The starting design is a 122-residue nanobody, modelled against a TIGR02450 family Trp-rich protein with both its CDR loops and one framework face in contact. Nothing here has been measured: every structure and every effect on binding is a prediction.

Target sequence: MNRLNPRKLLLSKWTAAHPQRREKHFLVTELFCDEEGTVLDIELQAVLTRRCQRLSWQTLQNDSEWRMGWR

Starting nanobody: DVQLVESGGGSVQAGGSLRLSCAASGRTSNIFMMAWFRQAPGKEREFVVAITRSSGSTSYADSVKGRFTISVDNAKDTVYLQMNSLKPEDTAVYYCAAFPYLDTSPRVSQYWGLGTQVTVSS

Predicted complex (target, then binder):
Amino acid sequence: MNRLNPRKLLLSKWTAAHPQRREKHFLVTELFCDEEGTVLDIELQAVLTRRCQRLSWQTLQNDSEWRMGWR
Amino acid sequence: DVQLVESGGGSVQAGGSLRLSCAASGRTSNIFMMAWFRQAPGKEREFVVAITRSSGSTSYADSVKGRFTISVDNAKDTVYLQMNSLKPEDTAVYYCAAFPYLDTSPRVSQYWGLGTQVTVSS
């Protein structure tokens, strides 16, 4: 499991371990917080297609699917 | 708007060296990271190297570590890719990418050059 501080995820680089739709490299482009400033979700953008998706930040903790950095 | 122009591509024999340049122009003050990707015929575009402008932090694909070095001249908004010990497997179109900070939107935009061809022959 990736040990993450969700407040530091903005602009972080990620690699999908099992790329689909020619989407291997990703960038966190937004954090979504509650009213108390707790990070709930992120926006993850595929670099090559520019497709964005909104996910729970904990999705990136799964190190069998997500690798930190661009590899 | 950011425009990226790559240069320095060409043909070289295996073991040789090339130096690529990527000059950025336009609204370049907001660029937080620049990168090189490459695409060989019949393959998907793959990551080569990235540099974060504020920290100078770099990351390299495993296939190029120890052979390629990225550097930046912030005064010229230009990044360079020094490619040493070139192999036929390095043959590809090399693309420069720039990632600016968010403008009036929270999203990160991307800009890409048109690419420069690198050919490494045996």

Residues are numbered sequentially along each chain, not by an antibody scheme, and all mutations are in the nanobody. Its Met33, Phe37, Phe47, Ala50 and Phe99 gather around target Trp70, while its Trp112 covers target Val47 and Leu48. Nearby, its Phe32, Tyr101 and Val108 lie over a strand surface formed by target Leu11, Leu27 and Thr29. Polar contacts come from its Gln110 and from Arg107, which forms a salt bridge with target Glu43. Each round is compared with the baseline, the best design so far.

Round 1 combines M33L and Q110D. Met33 in CDR1 lies against target Lys13 and Trp70. Gln110 in CDR3 hydrogen-bonds to target Gln45 and the Val47 backbone, and also holds target Arg50. The pair is predicted to weaken binding greatly. The model finds no reliable placement for the variant, but aspartate is shorter than glutamine and its side chain cannot donate a hydrogen bond, which may be part of the cost.

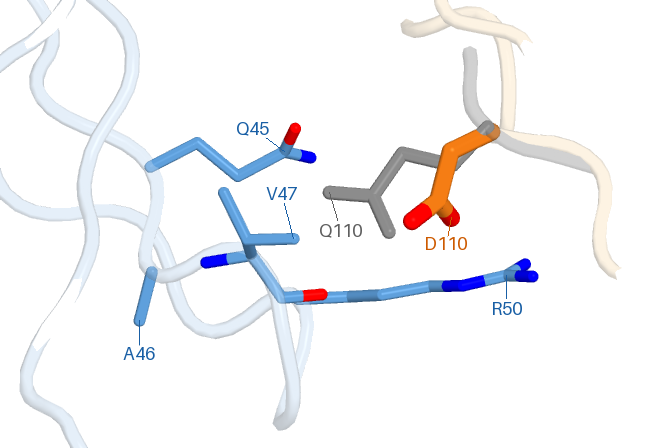
Q110D is overlaid on the earlier pose near target Gln45, Val47 and Arg50, with the old side chain gray, the new one orange and target residues blue. Dashes in these pictures mark polar contacts in a single prediction; the text follows the consensus of the predictions, so the two can differ.

Round 2 makes S59G and V108L. Ser59 in CDR2 only grazes target Lys13, whereas Val108 in CDR3 rests on target Leu27 and Thr29. This variant underperforms badly in silico, and its position is uncertain. Leucine may fit the strand surface less well than compact valine, or glycine may loosen CDR2.

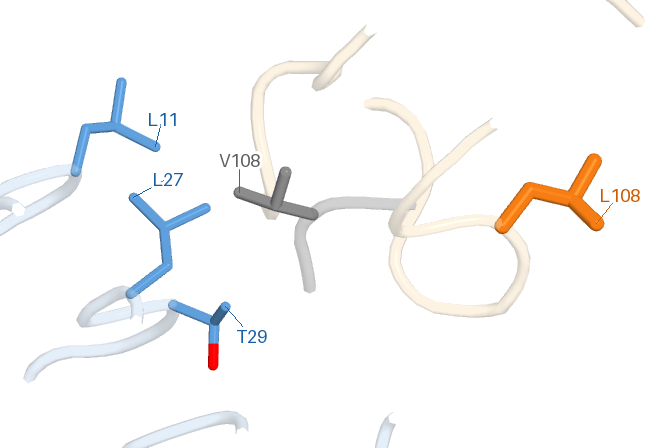
V108L is overlaid on the earlier pose beside target Leu11, Leu27 and Thr29.

Round 3 pairs M33W, at the contact with target Lys13 and Trp70, with V108I, over target Leu27 and Thr29. The result is computed to be unfavorable, though less so than in the previous rounds. No dependable contacts emerge. Both side chains grow, so crowding is a plausible cause.

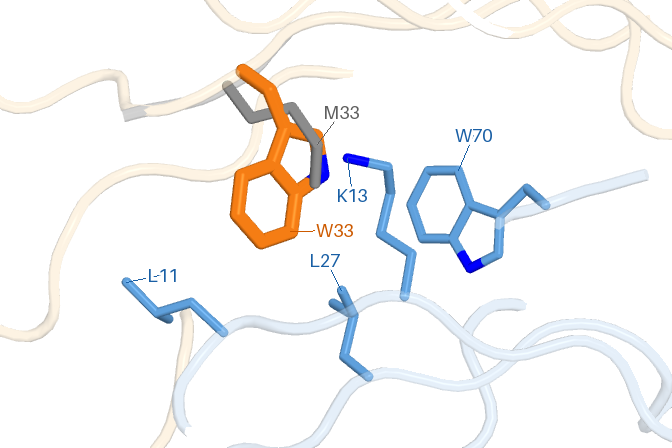
M33W is shown with target Leu11, Lys13, Leu27 and Trp70.

Round 4 introduces F99L and L102T in CDR3. Phe99 presses against target Val47 and Trp70, and Leu102 just brushes target Thr29. Predicted binding weakens sharply, leaving no trustworthy pose. Since Phe99 has the more substantial contacts, loss of its broad ring is the likelier explanation.

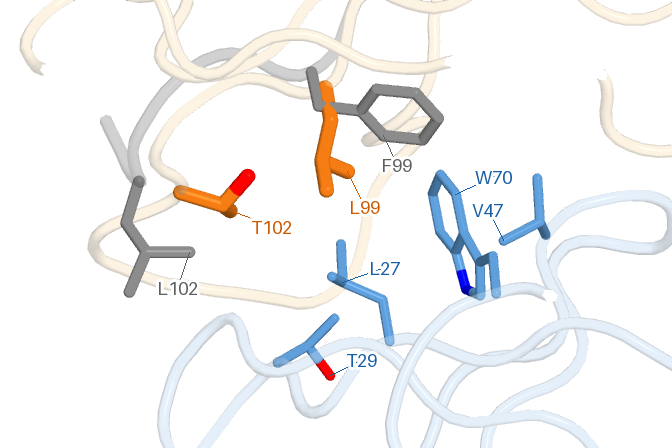
F99L and L102T are overlaid on the earlier pose near target Leu27, Thr29, Val47 and Trp70.

Round 5 joins F32Y to F99V. Phe32 in CDR1 covers target Leu11 and Leu27, and Phe99 meets target Val47 and Trp70. The combination is predicted to be strongly deleterious, and the model cannot settle on a complex. Valine probably leaves space unfilled at position 99, while tyrosine may bring an unwelcome hydroxyl to the leucines.

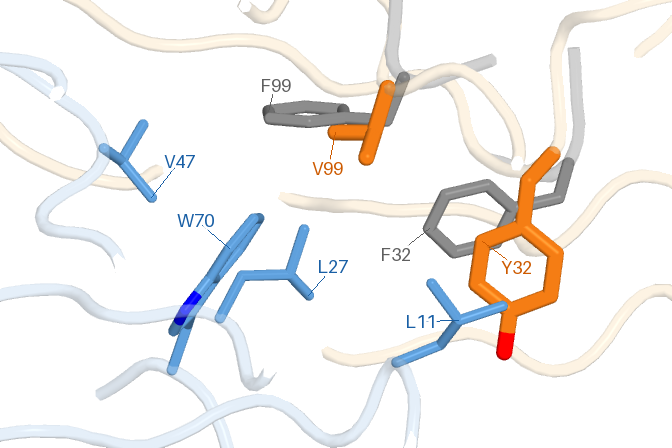
F99V and F32Y are overlaid on the earlier pose with target Leu11, Leu27, Val47 and Trp70.

Round 6 makes M33Q, T52E and F99W. Met33 touches target Lys13 and Trp70, Thr52 in CDR2 has no lasting contact, and Phe99 touches target Val47 and Trp70. Together they are predicted to strengthen binding, and the variant becomes the baseline.

Gln33 keeps both neighbors and adds a hydrogen bond to target Lys13, while Glu52 forms a salt bridge with the same lysine. Trp99 lies against target Leu27 and Trp70. Elsewhere, Gln110 gives up its bond to target Gln45 and its packing against target Val47. Polar partners for the lysine and a larger ring beside the tryptophan probably outweigh those losses, although no single mutation can be credited.

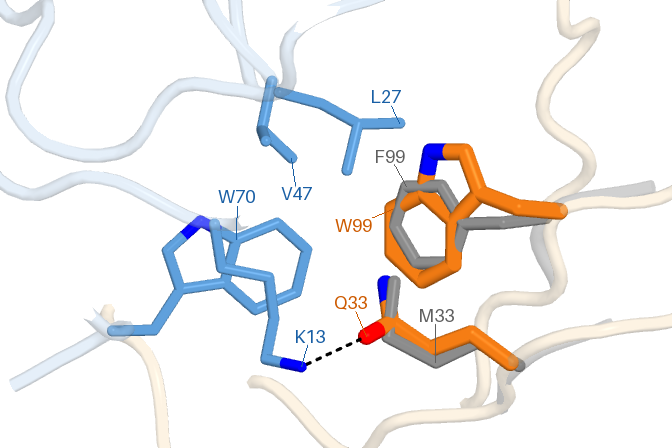
M33Q and F99W are shown among target Lys13, Leu27, Val47 and Trp70.

Round 7 tests A50I and R107S. Ala50 in CDR2 sits against target Trp70, while Arg107 now only skims target Glu43. The variant falls far behind the baseline in silico and cannot be placed with confidence. There may be room for little more than a methyl group between position 50 and the target's ring.

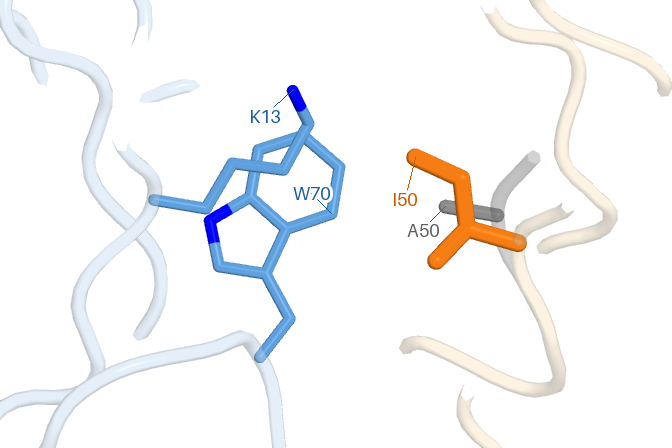
A50I is shown next to target Lys13 and Trp70.

Round 8 brings Q33A and R107K. Gln33 bonds to target Lys13 and leans on target Trp70, and Arg107 has its faint contact with target Glu43. A large loss of binding is predicted, with no well-defined pose. Lysine preserves the charge at position 107, so suspicion falls on alanine, which can neither form the side-chain bond nor fill the space.

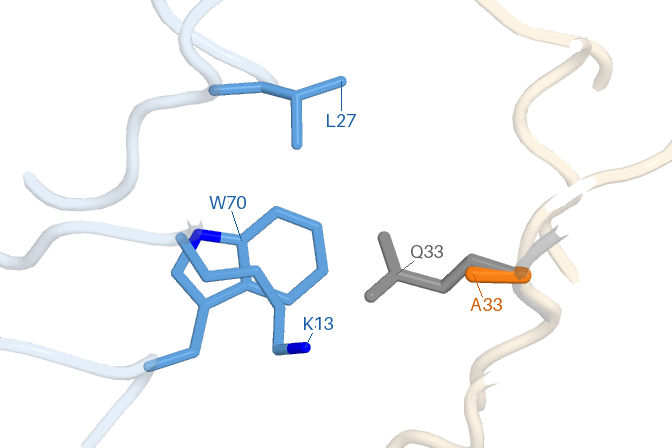
Q33A is overlaid on the earlier pose near target Lys13, Leu27 and Trp70.

Round 9 combines A35H and Y101V. Ala35 in CDR1 lies at the fringe of target Trp70, and Tyr101 in CDR3 rests on target Leu11. The pair is computed to be highly unfavorable, and the complex is left unresolved. Histidine may crowd a tight site, and valine may be too short to cover the leucine.

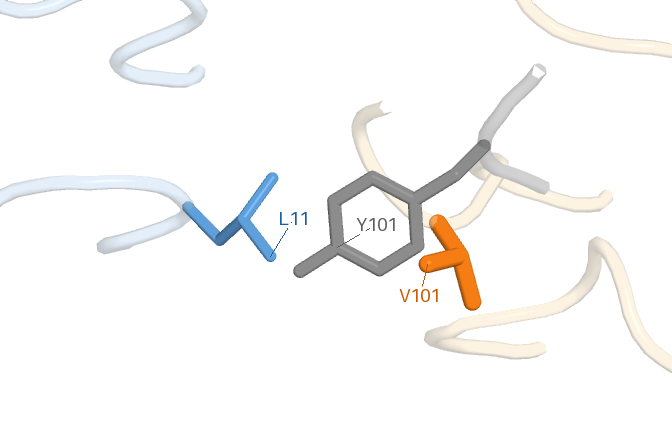
Y101V is overlaid on the earlier pose beside target Leu11.

Round 10 makes F32I and Y101N, replacing two rings that touch target Leu11, of which Phe32 also reaches target Leu27. The changes are predicted to be severely deleterious. Both new residues still meet target Leu11, but Ile32 misses target Leu27. Gln33 also loses target Trp70, and Glu52 loses its salt bridge to target Lys13, suggesting that smaller side chains here unsettle the neighboring contacts.

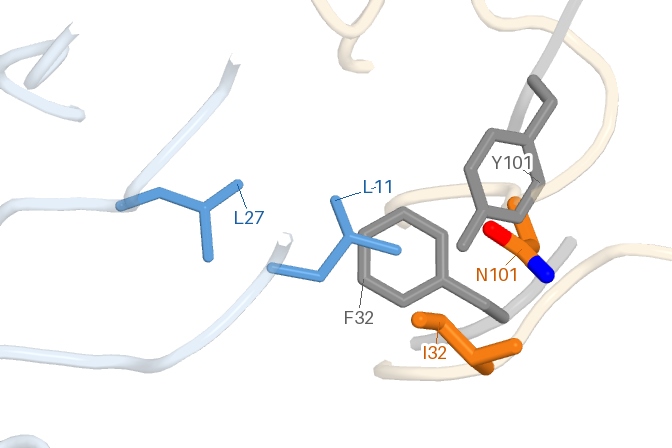
F32I and Y101N are shown with target Leu11 and Leu27.

Round 11 introduces S59R, Y101F and R107T. Ser59 lightly touches target Lys13 and Trp70, Tyr101 lies on target Leu11, and Arg107 grazes target Glu43. In silico the variant underperforms by a wide margin and has no reliable pose. One possibility is that Arg59 puts bulk and positive charge too near the target's lysine.

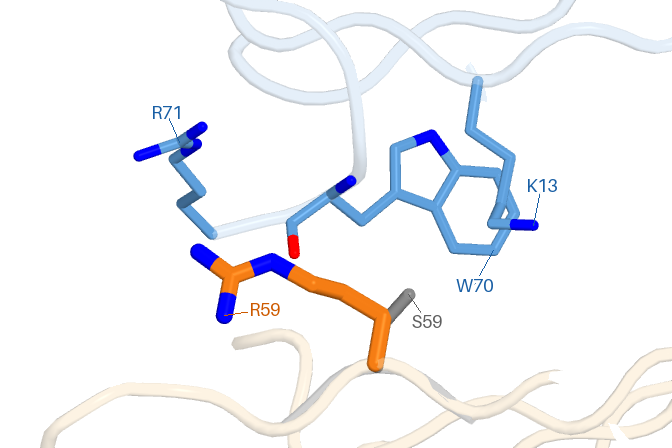
S59R is overlaid on the earlier pose near target Lys13, Trp70 and Arg71.

Round 12 pairs Y101R with P106G in CDR3. Tyr101 contacts target Leu11, and Pro106 is marginally in touch with target Thr29. This pair is predicted to be beneficial and is carried forward. Arg101 only brushes target Leu11 and Gly106 makes no steady contact, but Gln110 gains a hydrogen bond to target Arg50. The benefit may be indirect, with the altered loop seating Gln110 better.

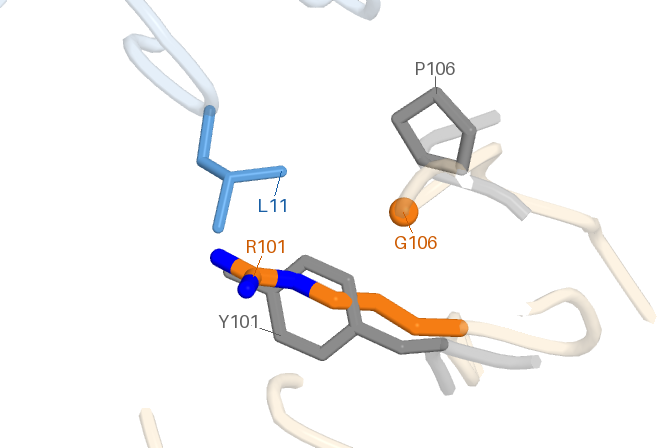
Y101R and P106G are shown with target Leu11.

Round 13 makes E52Q and R101A. Glu52 holds the salt bridge to target Lys13, and Arg101 skims target Leu11. The computed effect is strongly unfavorable. Gln52 has no stable partner, Ala101 remains at the edge of target Leu11, and Val108 gains contact with that leucine. Glutamine is about the size of glutamate, so the missing charge probably matters, though R101A may contribute.

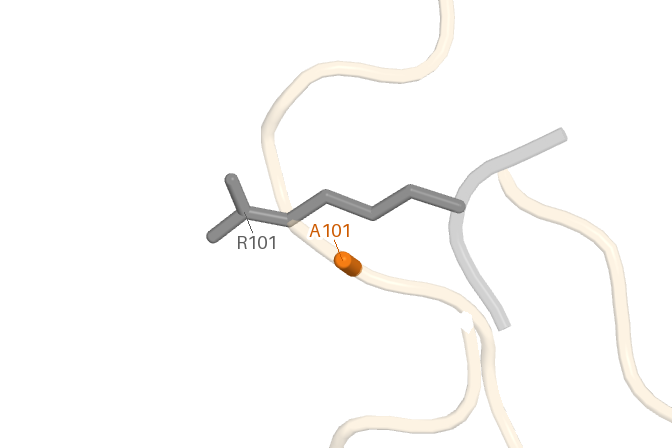
R101A is shown with the old binder laid onto the new pose and no target residue close enough to draw.

Round 14 combines R101E and Q110D. Arg101 is at the margin of target Leu11, while Gln110 bonds to target Arg50 and the Val47 backbone. Binding is predicted to weaken greatly, and the placement is uncertain. An acid might seem a natural partner for the target's arginine, but Asp110 probably cannot reproduce glutamine's reach and bonding pattern.

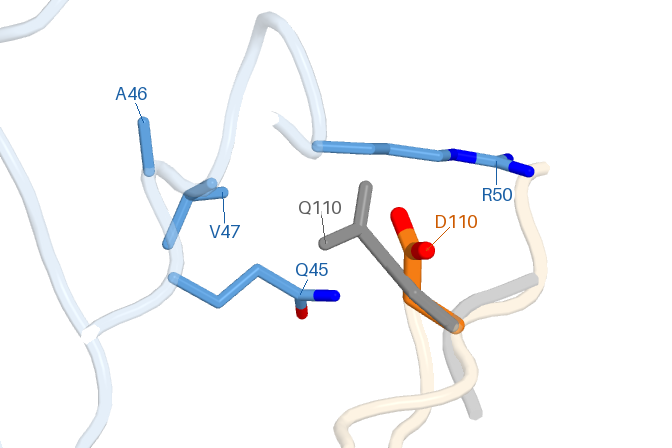
Q110D is overlaid on the earlier pose among target Gln45, Ala46, Val47 and Arg50.

Round 15 tests F32L, Q33Y and Q110M. Phe32 rests on target Leu11, Gln33 engages target Lys13 and Trp70, and Gln110 bonds to target Val47 and Arg50. The trio is predicted to be very deleterious, and no convincing complex forms. Methionine lacks glutamine's hydrogen-bonding amide and tyrosine may overfill position 33, but the causes cannot be separated.

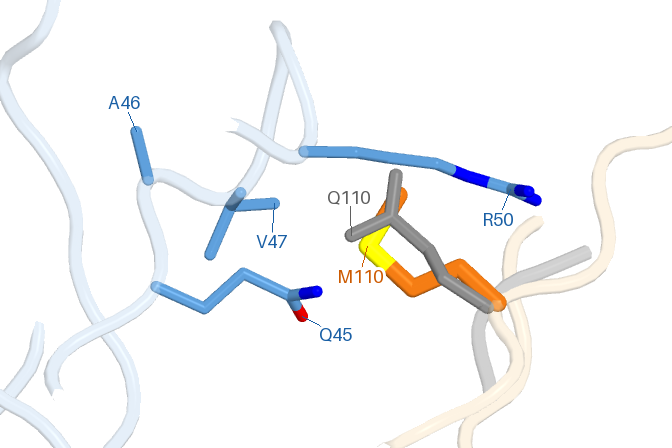
Q110M is shown near target Gln45, Val47 and Arg50.

Round 16 makes R101Y, returning tyrosine to the light contact with target Leu11, and Q110D, at the bonds to target Val47 and Arg50. The variant heavily underperforms in silico, without a dependable pose. Q110D has now fared poorly alongside three different mutations, which implicates it even though it has not been tested alone.

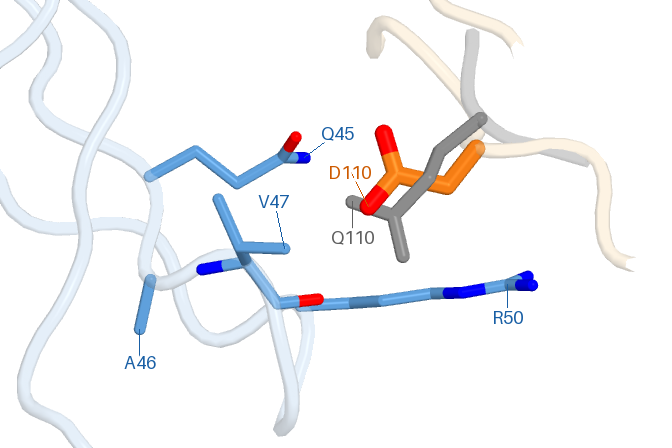
Q110D is overlaid on the earlier pose beside target Gln45, Val47 and Arg50.

Round 17 introduces L102D and D103P in CDR3, where neither Leu102 nor Asp103 has a steady target contact. The change is computed to be favorable and enters the baseline. Neither new residue holds the target, so their contacts do not explain the gain. Proline may stiffen the loop in a useful shape, and aspartate may suit an exposed position better than leucine.

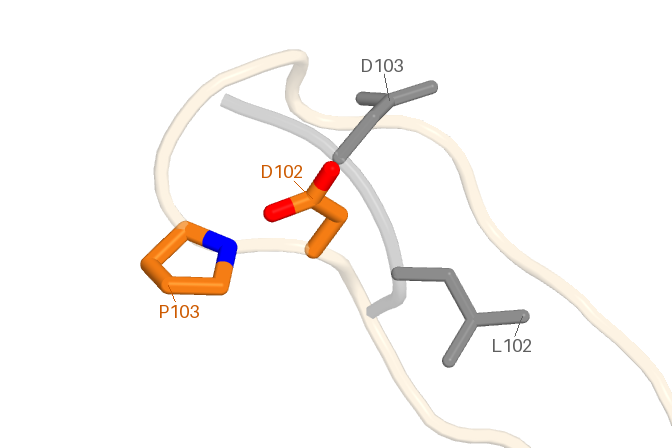
L102D and D103P are shown with no target residue close enough to draw.

Round 18 makes F32M, A35Q and R101K. In this baseline Phe32 covers target Leu11 and Leu27, Ala35 grazes target Trp70, and Arg101 lies against target Leu11. A steep drop in binding is predicted, and the model cannot position the variant reliably. Losing the flat ring at position 32 or adding bulk at position 35 could each be responsible.

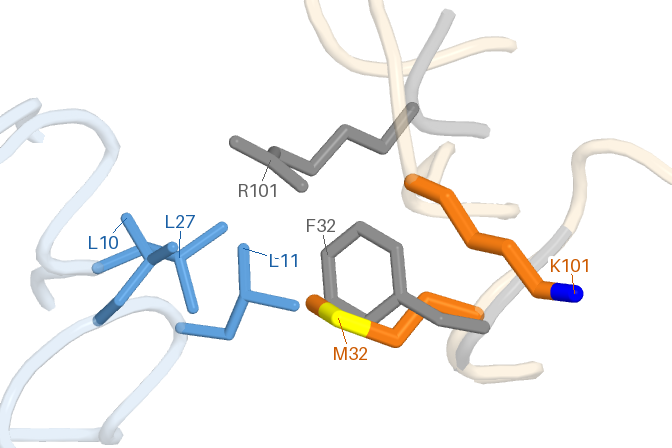
F32M and R101K are overlaid on the earlier pose near target Leu10, Leu11 and Leu27.

The best design overall is that of round 17, carrying M33Q, T52E, F99W, Y101R, L102D, D103P and P106G. It far outperforms the starting design in silico, and its interface is modelled with confidence.

Final nanobody: DVQLVESGGGSVQAGGSLRLSCAASGRTSNIFQMAWFRQAPGKEREFVVAIERSSGSTSYADSVKGRFTISVDNAKDTVYLQMNSLKPEDTAVYYCAAWPRDPTSGRVSQYWGLGTQVTVSS

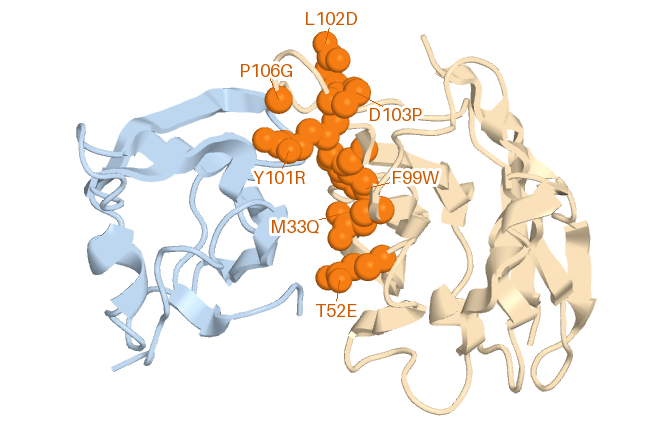
The final complex is shown with the target pale blue, the binder pale orange and the side chains that differ from the start as orange spheres.

For this target, the predictions favor a close-fitting, largely aromatic surface around its Trp70, Val47 and Leu48. The binder supplies this with a large ring at position 99, best seen with tryptophan, and with framework Phe37, Phe47 and Trp112, which were never varied. Small alanines are favored at binder positions 35 and 50, as are Phe32 over target Leu11 and Leu27 and a compact Val108 against target Thr29. Target Lys13 is best served by an amide at binder position 33 and an acid at 52, and target Arg50 and the Val47 backbone by Gln110. Binder position 101 need not be aromatic, since arginine serves alongside Gly106, and CDR3 residues away from the target can also matter.

The predictions argue against shrinking the binder's rings at 32 and 99, enlarging 35, 50 or 108, removing the charge at 52, and replacing Gln110 with aspartate or methionine. Because every round changes several residues at once, each preference remains an inference from combinations.